# Side-chain replacements at a nanobody interface with a Rotaria F-box protein

The surface covered by the nanobody was a largely helical patch on an F-box domain-containing protein from Rotaria sp. Silwood2. It combined aliphatic side chains with polar and charged ones and extended into neighbouring loops.

Target sequence: MNSLESLHISDTPSDILIPVLIKLAGLPRLFSLSICTFKTFKHLHEIYQLILALPNLKSSKISGYSNKSLIQLPMATNEQRSTIEYFSTDHHLTLKQLVAFLSYTPQLRRLYHAHTDLDTNFCGKF

Starting nanobody sequence: QVQLQESGGGLVQAGGSLRLSCTVSGRIAGNFGLGWFRQAAGKGREFVAAMNKSGSETYHTDSVKGRFTISKDSAKNTMYLQMNSLKPEDTAVYYCAHVAILGGYITVDSVANWGQGTQVTVSS

In silico complex, binder last:
């Protein structure tokens, strides 16, 4: 449990996913987190904020169907800086949203942004 | 991992005061803070008070508002709960907690991890 380094979560509704992400903040060695769902994300703002707040996380991916998902991130404060070095998403990010995301990720080395209109099967490919 | 250790519990008469302490180690990330929950005998844990990482924003449940004050001493890595005007209904085990602060209600589902608890008993 304290030695868990990598986790993949699939097909979990947002109201269950949020408490799970909160519990992951207690894990000292979680370096990689992948989240994938076929369902429209509710509370995507909170989910992104929680991923960005996980300690020691180096690599993260979030993907899935997001036909109407909107990410509303404020610019980061000094207290909100993430350790993430690698991030992948298939959600559409506007330029303003991308600038805001980058303010959280001063250690980012790679960003993969695969824009899709409909994504019916990416969750099963791990 | 954030580690939490409570102290300062004890027996006190109704109307009295008590100050709980929580010593904190480890890094608290943004959107997280520290808080206090309590559990009366035979009941679930309930939110009492919390603060964001910097201590600039504090939150209290209605039943303790005006009586309990959450604060911190950053030099000592210690959070406090000053409890005044104590009532027998405040009798519980009090837990320090590492909590997510996301703009909604703070519940047990907001807690990443817990301290071991300290007993507070208020006699009438």
């Amino acid at each position: 449990m304290n030695s868990l380094e990598s986790l993949h979560i699939s097909d979990t509704p947002s109201d269950i996913l949020i408490p799970v992400l909160i519990k992951l903040a207690g894990l000292p060695r979680l370096f990689s987190l992948s989240i994938c769902t076929f369902k429209t994300f509710k509370h995507l703002h909170e989910i992104y904020q929680l991923i960005l707040a996980l300690p020691n996380l180096k690599s993260s991916k979030i993907s899935g169907y997001s036909n109407k998902s909107l990410i509303q991130l404020p610019m980061a404060t000094n207290e909100q800086r993430s350790t993430i070095e690698y991030f992948s998403t298939d959600h559409h990010l506007t330029l303003k949203q991308l600038v805001a995301f980058l303010s959280y990720t001063p250690q980012l080395r790679r960003l993969y942004h695969a824009h899709t209109d409909l994504d019916t099967n990416f969750c099963g490919k791990f | 991992q954030v580690q939490l250790q409570e102290s300062g519990g004890g027996l006190v008469q109704a109307g009295g005061s008590l100050r709980l302490s929580c010593t904190v180690s480890g890094r608290i990330a943004g959107n997280f803070g520290l808080g206090w929950f309590r559990q009366a005998a035979g009941k679930g844990r309930e939110f009492v008070a919390a603060m964001n990482k910097s201590g600039s924003e504090t939150y209290h449940t209605d039943s303790v508002k005006g009586r309990f004050t959450i604060s911190k001493d950053s030099a000592k890595n210690t959070m406090y709960l000053q409890m005044n005007s104590l009532k027998p209904e405040d009798t519980a085990v009090y837990y320090c907690a590492h909590v997510a602060i996301l703009g909604g209600y703070i519940t047990v589902d907001s807690v990443a991890n817990w301290g071991q608890g300290t007993q507070v008993t208020v006699s009438s």

All complexes were modelled, and the binding outcomes were predictions drawn from them, not measurements. Residues were numbered sequentially along each chain, without an antibody numbering scheme. Each design was made from and compared with the best so far, termed the parent.

## Asparagine 31 to isoleucine

Asn31, in the binder's CDR1 loop, rested against target Gln49. The predicted outcome of its replacement was a gain of affinity, and this design became the parent. Ile31 kept that contact and added target Leu50, suggesting that a branched hydrocarbon suited this partly nonpolar site better than an amide.

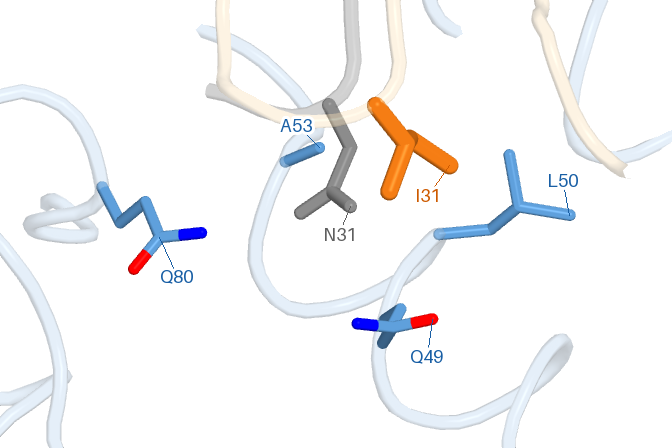
Asparagine 31 to isoleucine, with the old side chain gray, the new one orange, and target Gln49, Leu50, Ala53 and Gln80 blue. These views use one predicted model apiece and draw its polar contacts as dashes; only those that persist from model to model count as bonds in the text.

## Serine 110 to glycine

Ser110, in CDR3, only grazed target Ile22. The predicted effect on affinity was strongly detrimental, and the parent was retained. The variant could not be placed reliably on the target. So slight a contact hardly explained the loss, although glycine may have loosened the loop.

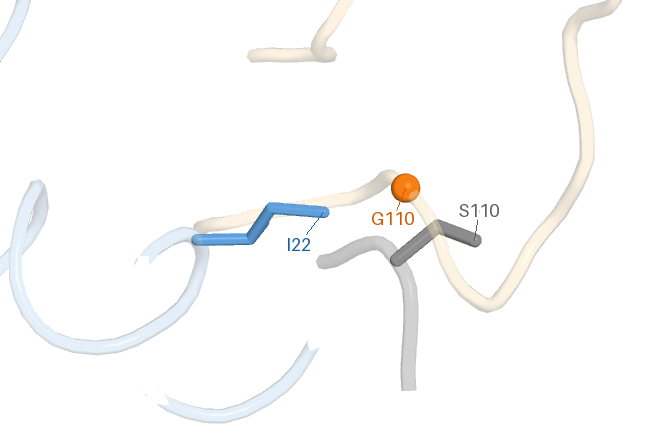
Serine 110 to glycine beside target Ile22.

## Arginine 27 to glutamate and isoleucine 31 to tyrosine

In CDR1, Arg27 hydrogen-bonded to the backbone of target Arg81, while Ile31 met target Gln49 and Leu50. Together the replacements sharply lowered predicted affinity and were discarded. No dependable binding geometry emerged; charge reversal, aromatic bulk or both could have been responsible.

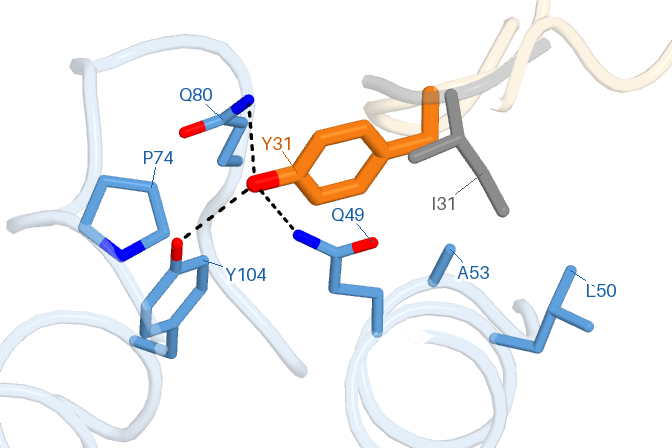
Isoleucine 31 to tyrosine near target Gln49, Leu50, Ala53 and Gln80.

## Alanine 29 to leucine, lysine 53 to arginine, glycine 103 to serine and alanine 112 to serine

Binder Ala29 touched target Ala53, and Lys53 in CDR2 formed a salt bridge with target Glu79. In CDR3, Gly103 had no steady partner and Ala112 met target Ile22. The combination appeared beneficial to predicted binding and was carried forward. Ser112 added target Ala25, while Leu29 and Arg53 kept the existing contacts and Ser103 remained unengaged. Fuller packing may have helped, but no replacement could be credited alone.

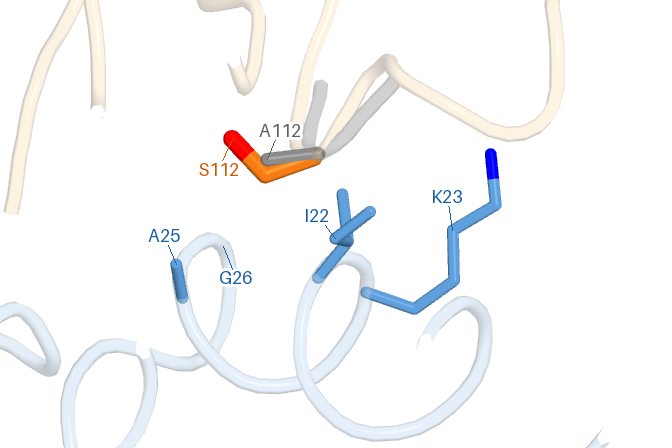
Alanine 112 to serine beside target Ile22, Lys23, Ala25 and Gly26.

## Leucine 29 to serine, phenylalanine 32 to tyrosine, arginine 53 to serine and serine 112 to valine

Binder Leu29 touched target Ala53, Phe32 spanned target Ile22, Ala25, Leu50 and Ala53, Arg53 paired with target Glu79, and Ser112 met target Ile22 and Ala25. The computed effect on binding was highly unfavorable, so the parent stood.

Tyr32 lost target Ile22 and Leu50, Ser53 held target Glu79 by only a hydrogen bond, Ser29 shifted to that glutamate, and Val112 kept both partners. Binder Ile31 gained target Ala53, but Val108 lost its backbone hydrogen bond to target Lys23. Reduced nonpolar burial and the missing salt bridge plausibly both contributed.

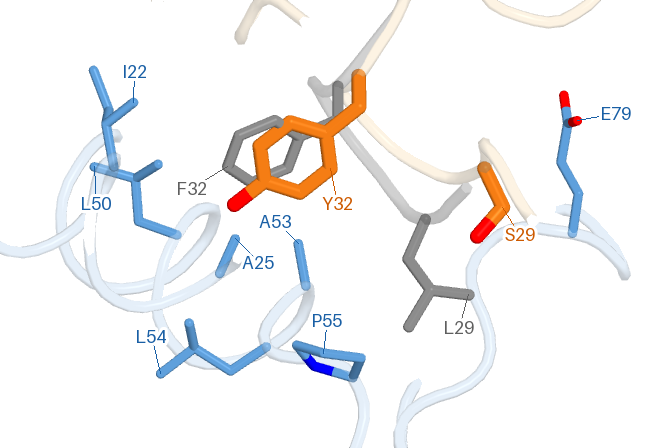
Phenylalanine 32 to tyrosine and leucine 29 to serine near target Ile22, Ala25, Leu50, Ala53 and Glu79.

## Glycine 30 to serine and serine 110 to asparagine

Binder Gly30 lightly brushed target Ala53 and Gln80, as Ser110 did target Ile22. The pair produced tighter predicted binding and became the parent. Ser30 settled against target Gln80, while Asn110 remained peripheral. Elsewhere, binder Ser103 gained a hydrogen bond to target Glu46, Asp109 reached target Pro19, and Leu29 reached target Pro55, although Leu29 and Phe32 left target Ala53. The benefit may therefore have reflected a resettling of both loops.

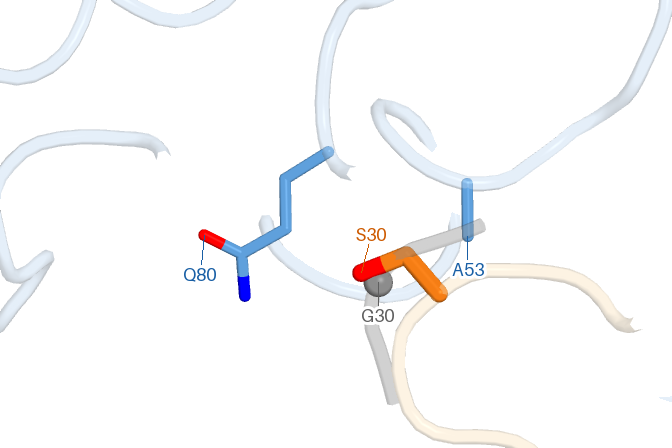
Glycine 30 to serine beside target Ala53 and Gln80.

## Valine 111 to glutamate

Val111, in CDR3, made a backbone hydrogen bond to target Lys23. A large loss of affinity was predicted, and the replacement was dropped. The model gave no reliable arrangement. Although glutamate can pair with lysine, valine may have been needed to support the backbone's shape.

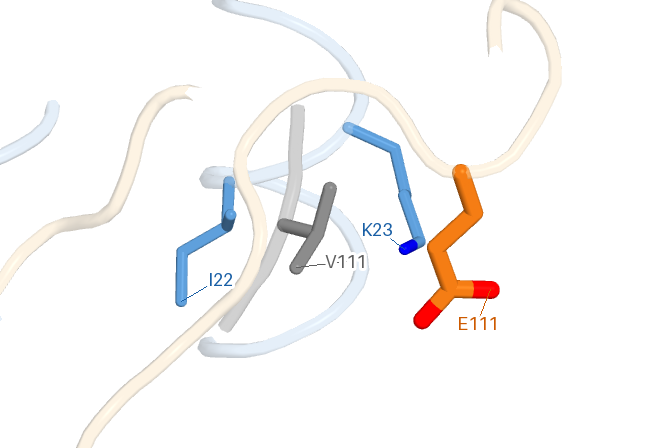
Valine 111 to glutamate, overlaid on the parent's pose beside target Ile22 and Lys23.

## Arginine 53 to lysine and valine 111 to tryptophan

Binder Arg53 engaged both the charge and the backbone of target Glu79, while Val111 bonded to target Lys23. The expected effect on affinity was severely detrimental, leaving the parent unchanged. The new contacts were uncertain. Since lysine preserved the charge, tryptophan's bulk was a plausible, though unisolated, cause.

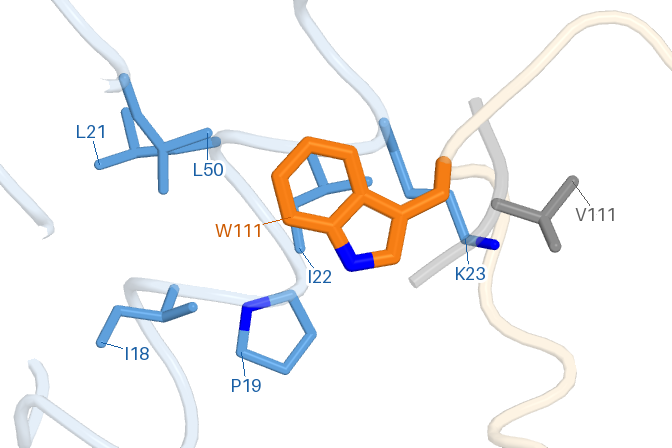
Valine 111 to tryptophan, overlaid on the parent's pose near target Pro19, Ile22 and Lys23.

## Phenylalanine 32 to alanine, leucine 102 to glycine, aspartate 109 to asparagine and valine 111 to leucine

Binder Phe32 covered target Ile22, Ala25 and Leu50, and Leu102 skimmed target Ile18, Ile22 and Glu46. Asp109 and Val111 met target Pro19 and Lys23, respectively. These replacements greatly lowered predicted affinity and were not kept. No convincing complex formed, perhaps because two large hydrophobic side chains disappeared at once.

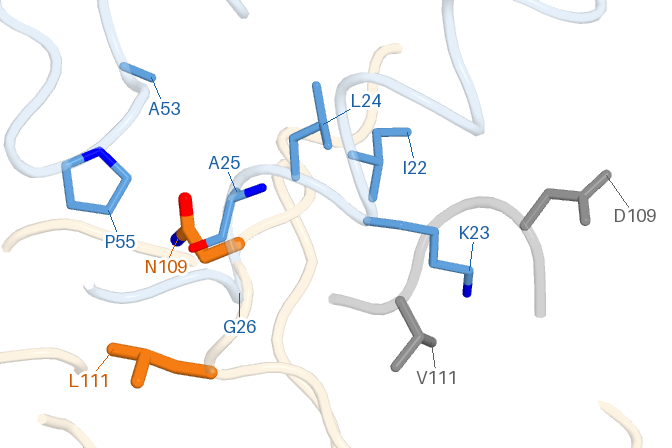
Aspartate 109 to asparagine and valine 111 to leucine, overlaid on the parent's pose near target Ile22, Lys23 and Ala25.

## Phenylalanine 32 to alanine

The ring of binder Phe32 bridged two target helices, touching Ile22 and Ala25 on one and Leu50 on the other. Its replacement alone appeared highly detrimental to modelled binding and was rejected. The binder's position became uncertain, probably because a methyl group could not fill this hydrophobic space.

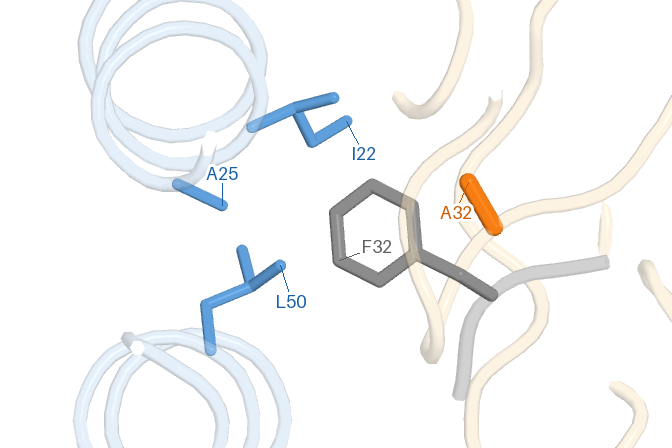
Phenylalanine 32 to alanine among target Ile22, Ala25 and Leu50.

## Serine 103 to glycine and serine 112 to alanine

Binder Ser103 hydrogen-bonded to target Glu46, and Ser112 lay against target Ile22 and Ala25. The predicted effect on binding was very unfavorable, and both serines stayed. Gly103 had no steady contact, Ala112 kept only target Ile22, and binder Val108 lost its backbone bond to target Lys23. One or both hydroxyls probably helped seat CDR3.

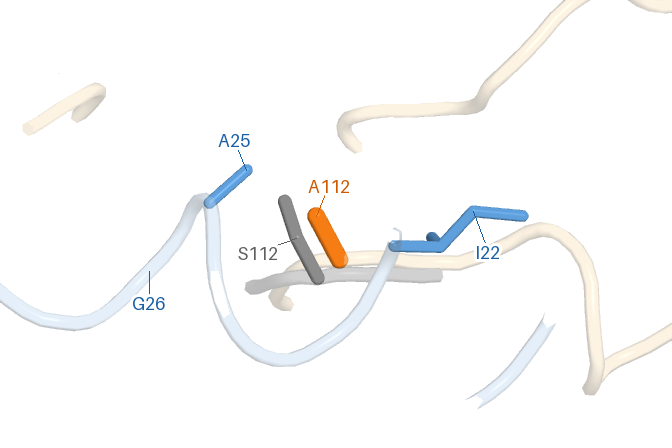
Serine 112 to alanine beside target Ile22, Ala25 and Gly26.

## Serine 30 to alanine, isoleucine 31 to asparagine, arginine 53 to lysine and asparagine 110 to serine

Binder Ser30 touched target Gln80, Ile31 met target Gln49 and Leu50, Arg53 held target Glu79, and Asn110 grazed target Ile22. The design produced looser predicted binding than the parent and was set aside. Ala30 and Ser110 preserved their contacts, but Asn31 lost target Leu50, and Lys53 kept the salt bridge without the backbone bond. These losses apparently outweighed a new contact between binder Leu102 and target Leu50.

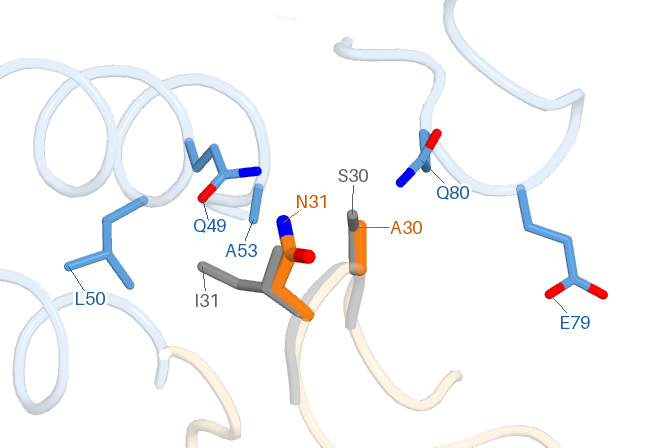
Isoleucine 31 to asparagine and serine 30 to alanine near target Gln49, Leu50 and Gln80.

## Leucine 29 to phenylalanine, aspartate 109 to valine, asparagine 110 to methionine and asparagine 113 to histidine

Binder Leu29 rested on target Ala25 and Pro55, and Asp109 on target Pro19. Asn110 and Asn113 brushed target Ile22 and Gly26, respectively. The prediction was a large loss of affinity, so the parent remained. Without a trustworthy structure, the contacts could not identify the cause.

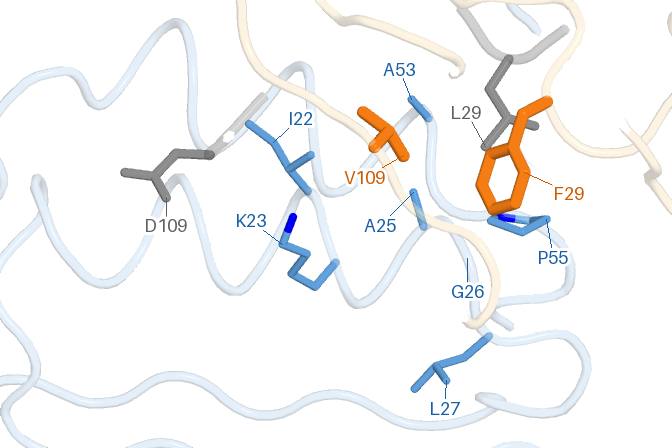
Leucine 29 to phenylalanine and aspartate 109 to valine, overlaid on the parent's pose near target Ile22, Ala25 and Pro55.

## Leucine 29 to alanine, serine 30 to glycine, arginine 53 to lysine and serine 112 to alanine

Binder Leu29 contacted target Ala25 and Pro55, Ser30 and Arg53 engaged target Gln80 and Glu79, respectively, and Ser112 met target Ile22 and Ala25. The computed effect on affinity was strongly detrimental, and these reversions were abandoned. Binder Ala29 and Phe32 returned to target Ala53, Gly30 made only glancing contacts, and Ala112 kept both partners. Lys53 retained the salt bridge but lacked the backbone bond, and binder Ser103 lost target Glu46. The cost seemed to be spread across the loops.

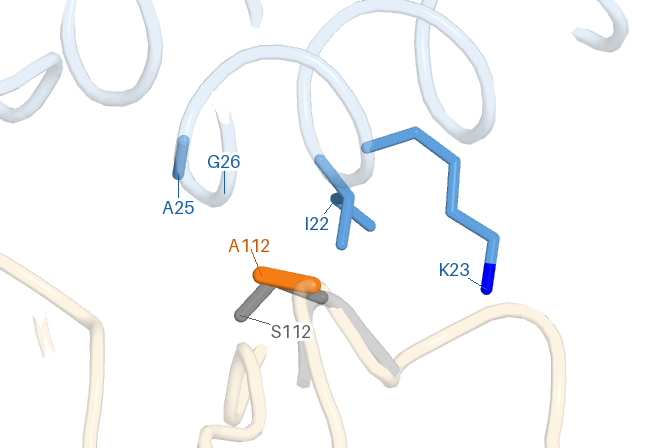
Serine 112 to alanine near target Ile22, Lys23, Ala25 and Gly26.

## Isoleucine 31 to asparagine

Binder Ile31 lay against target Gln49 and Leu50. Restoring asparagine lowered predicted affinity, so isoleucine was retained. Asn31 merely skimmed target Gln49 and Gln80, supporting the inference that nonpolar contact with target Leu50 mattered.

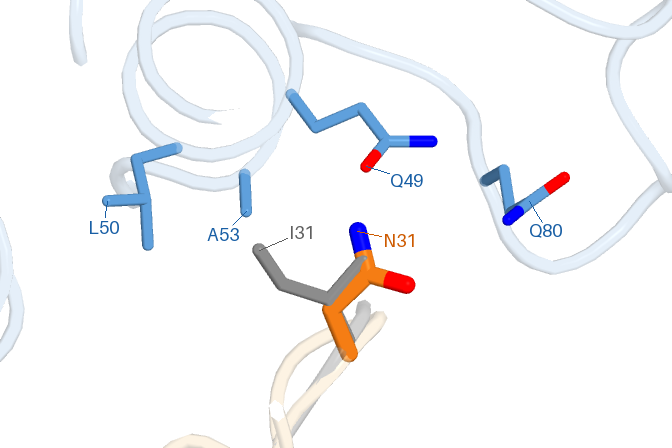
Isoleucine 31 to asparagine beside target Gln49, Leu50, Ala53 and Gln80.

## Serine 30 to isoleucine

Binder Ser30 sat against target Gln80. Its replacement appeared detrimental to predicted binding and was not adopted. Ile30 reached target Leu52, Ala53, Gln80 and Tyr104, and binder Leu29 regained target Ala53. The added contacts did not explain the loss, although crowding was possible.

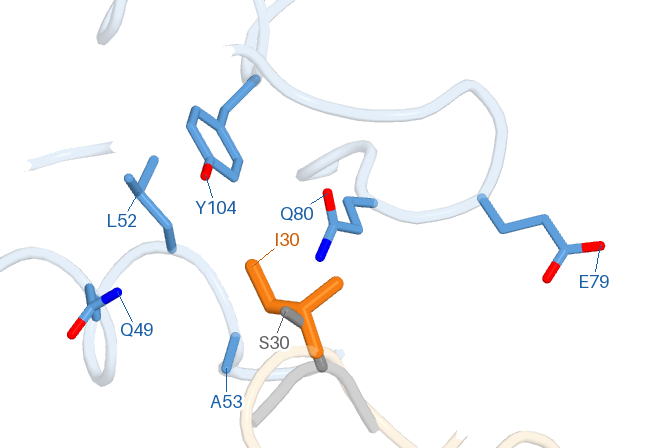
Serine 30 to isoleucine among target Leu52, Ala53, Gln80 and Tyr104.

## The resulting nanobody

The best design combined Leu29, Ser30, Ile31, Arg53, Ser103, Asn110 and Ser112. It was predicted to bind far better than the starting nanobody, with moderate confidence in the modelled interface.

Final sequence: QVQLQESGGGLVQAGGSLRLSCTVSGRILSIFGLGWFRQAAGKGREFVAAMNRSGSETYHTDSVKGRFTISKDSAKNTMYLQMNSLKPEDTAVYYCAHVAILSGYITVDNVSNWGQGTQVTVSS

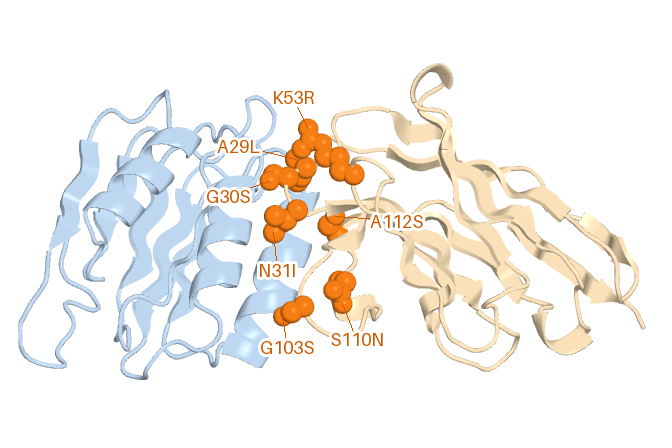
The final complex, with the target pale blue, the binder pale orange and side chains differing from the start as orange spheres.

The predictions favored a hydrophobic centre in CDR1, with Phe32 over target Ile22, Ala25 and Leu50, and Ile31 against target Gln49 and Leu50. In CDR3 they favored keeping Val111, which, like Val108, made a backbone hydrogen bond to target Lys23. Evidence from combined replacements also supported Leu29 near target Pro55, Arg53 paired with target Glu79, and small polar serines at binder positions 30, 103 and 112, facing target Gln80, Glu46 and Ala25, respectively.

In the binder, the predictions argued most directly against removing the ring at position 32, and against asparagine at 31, isoleucine at 30, glycine at 110 and glutamate at 111.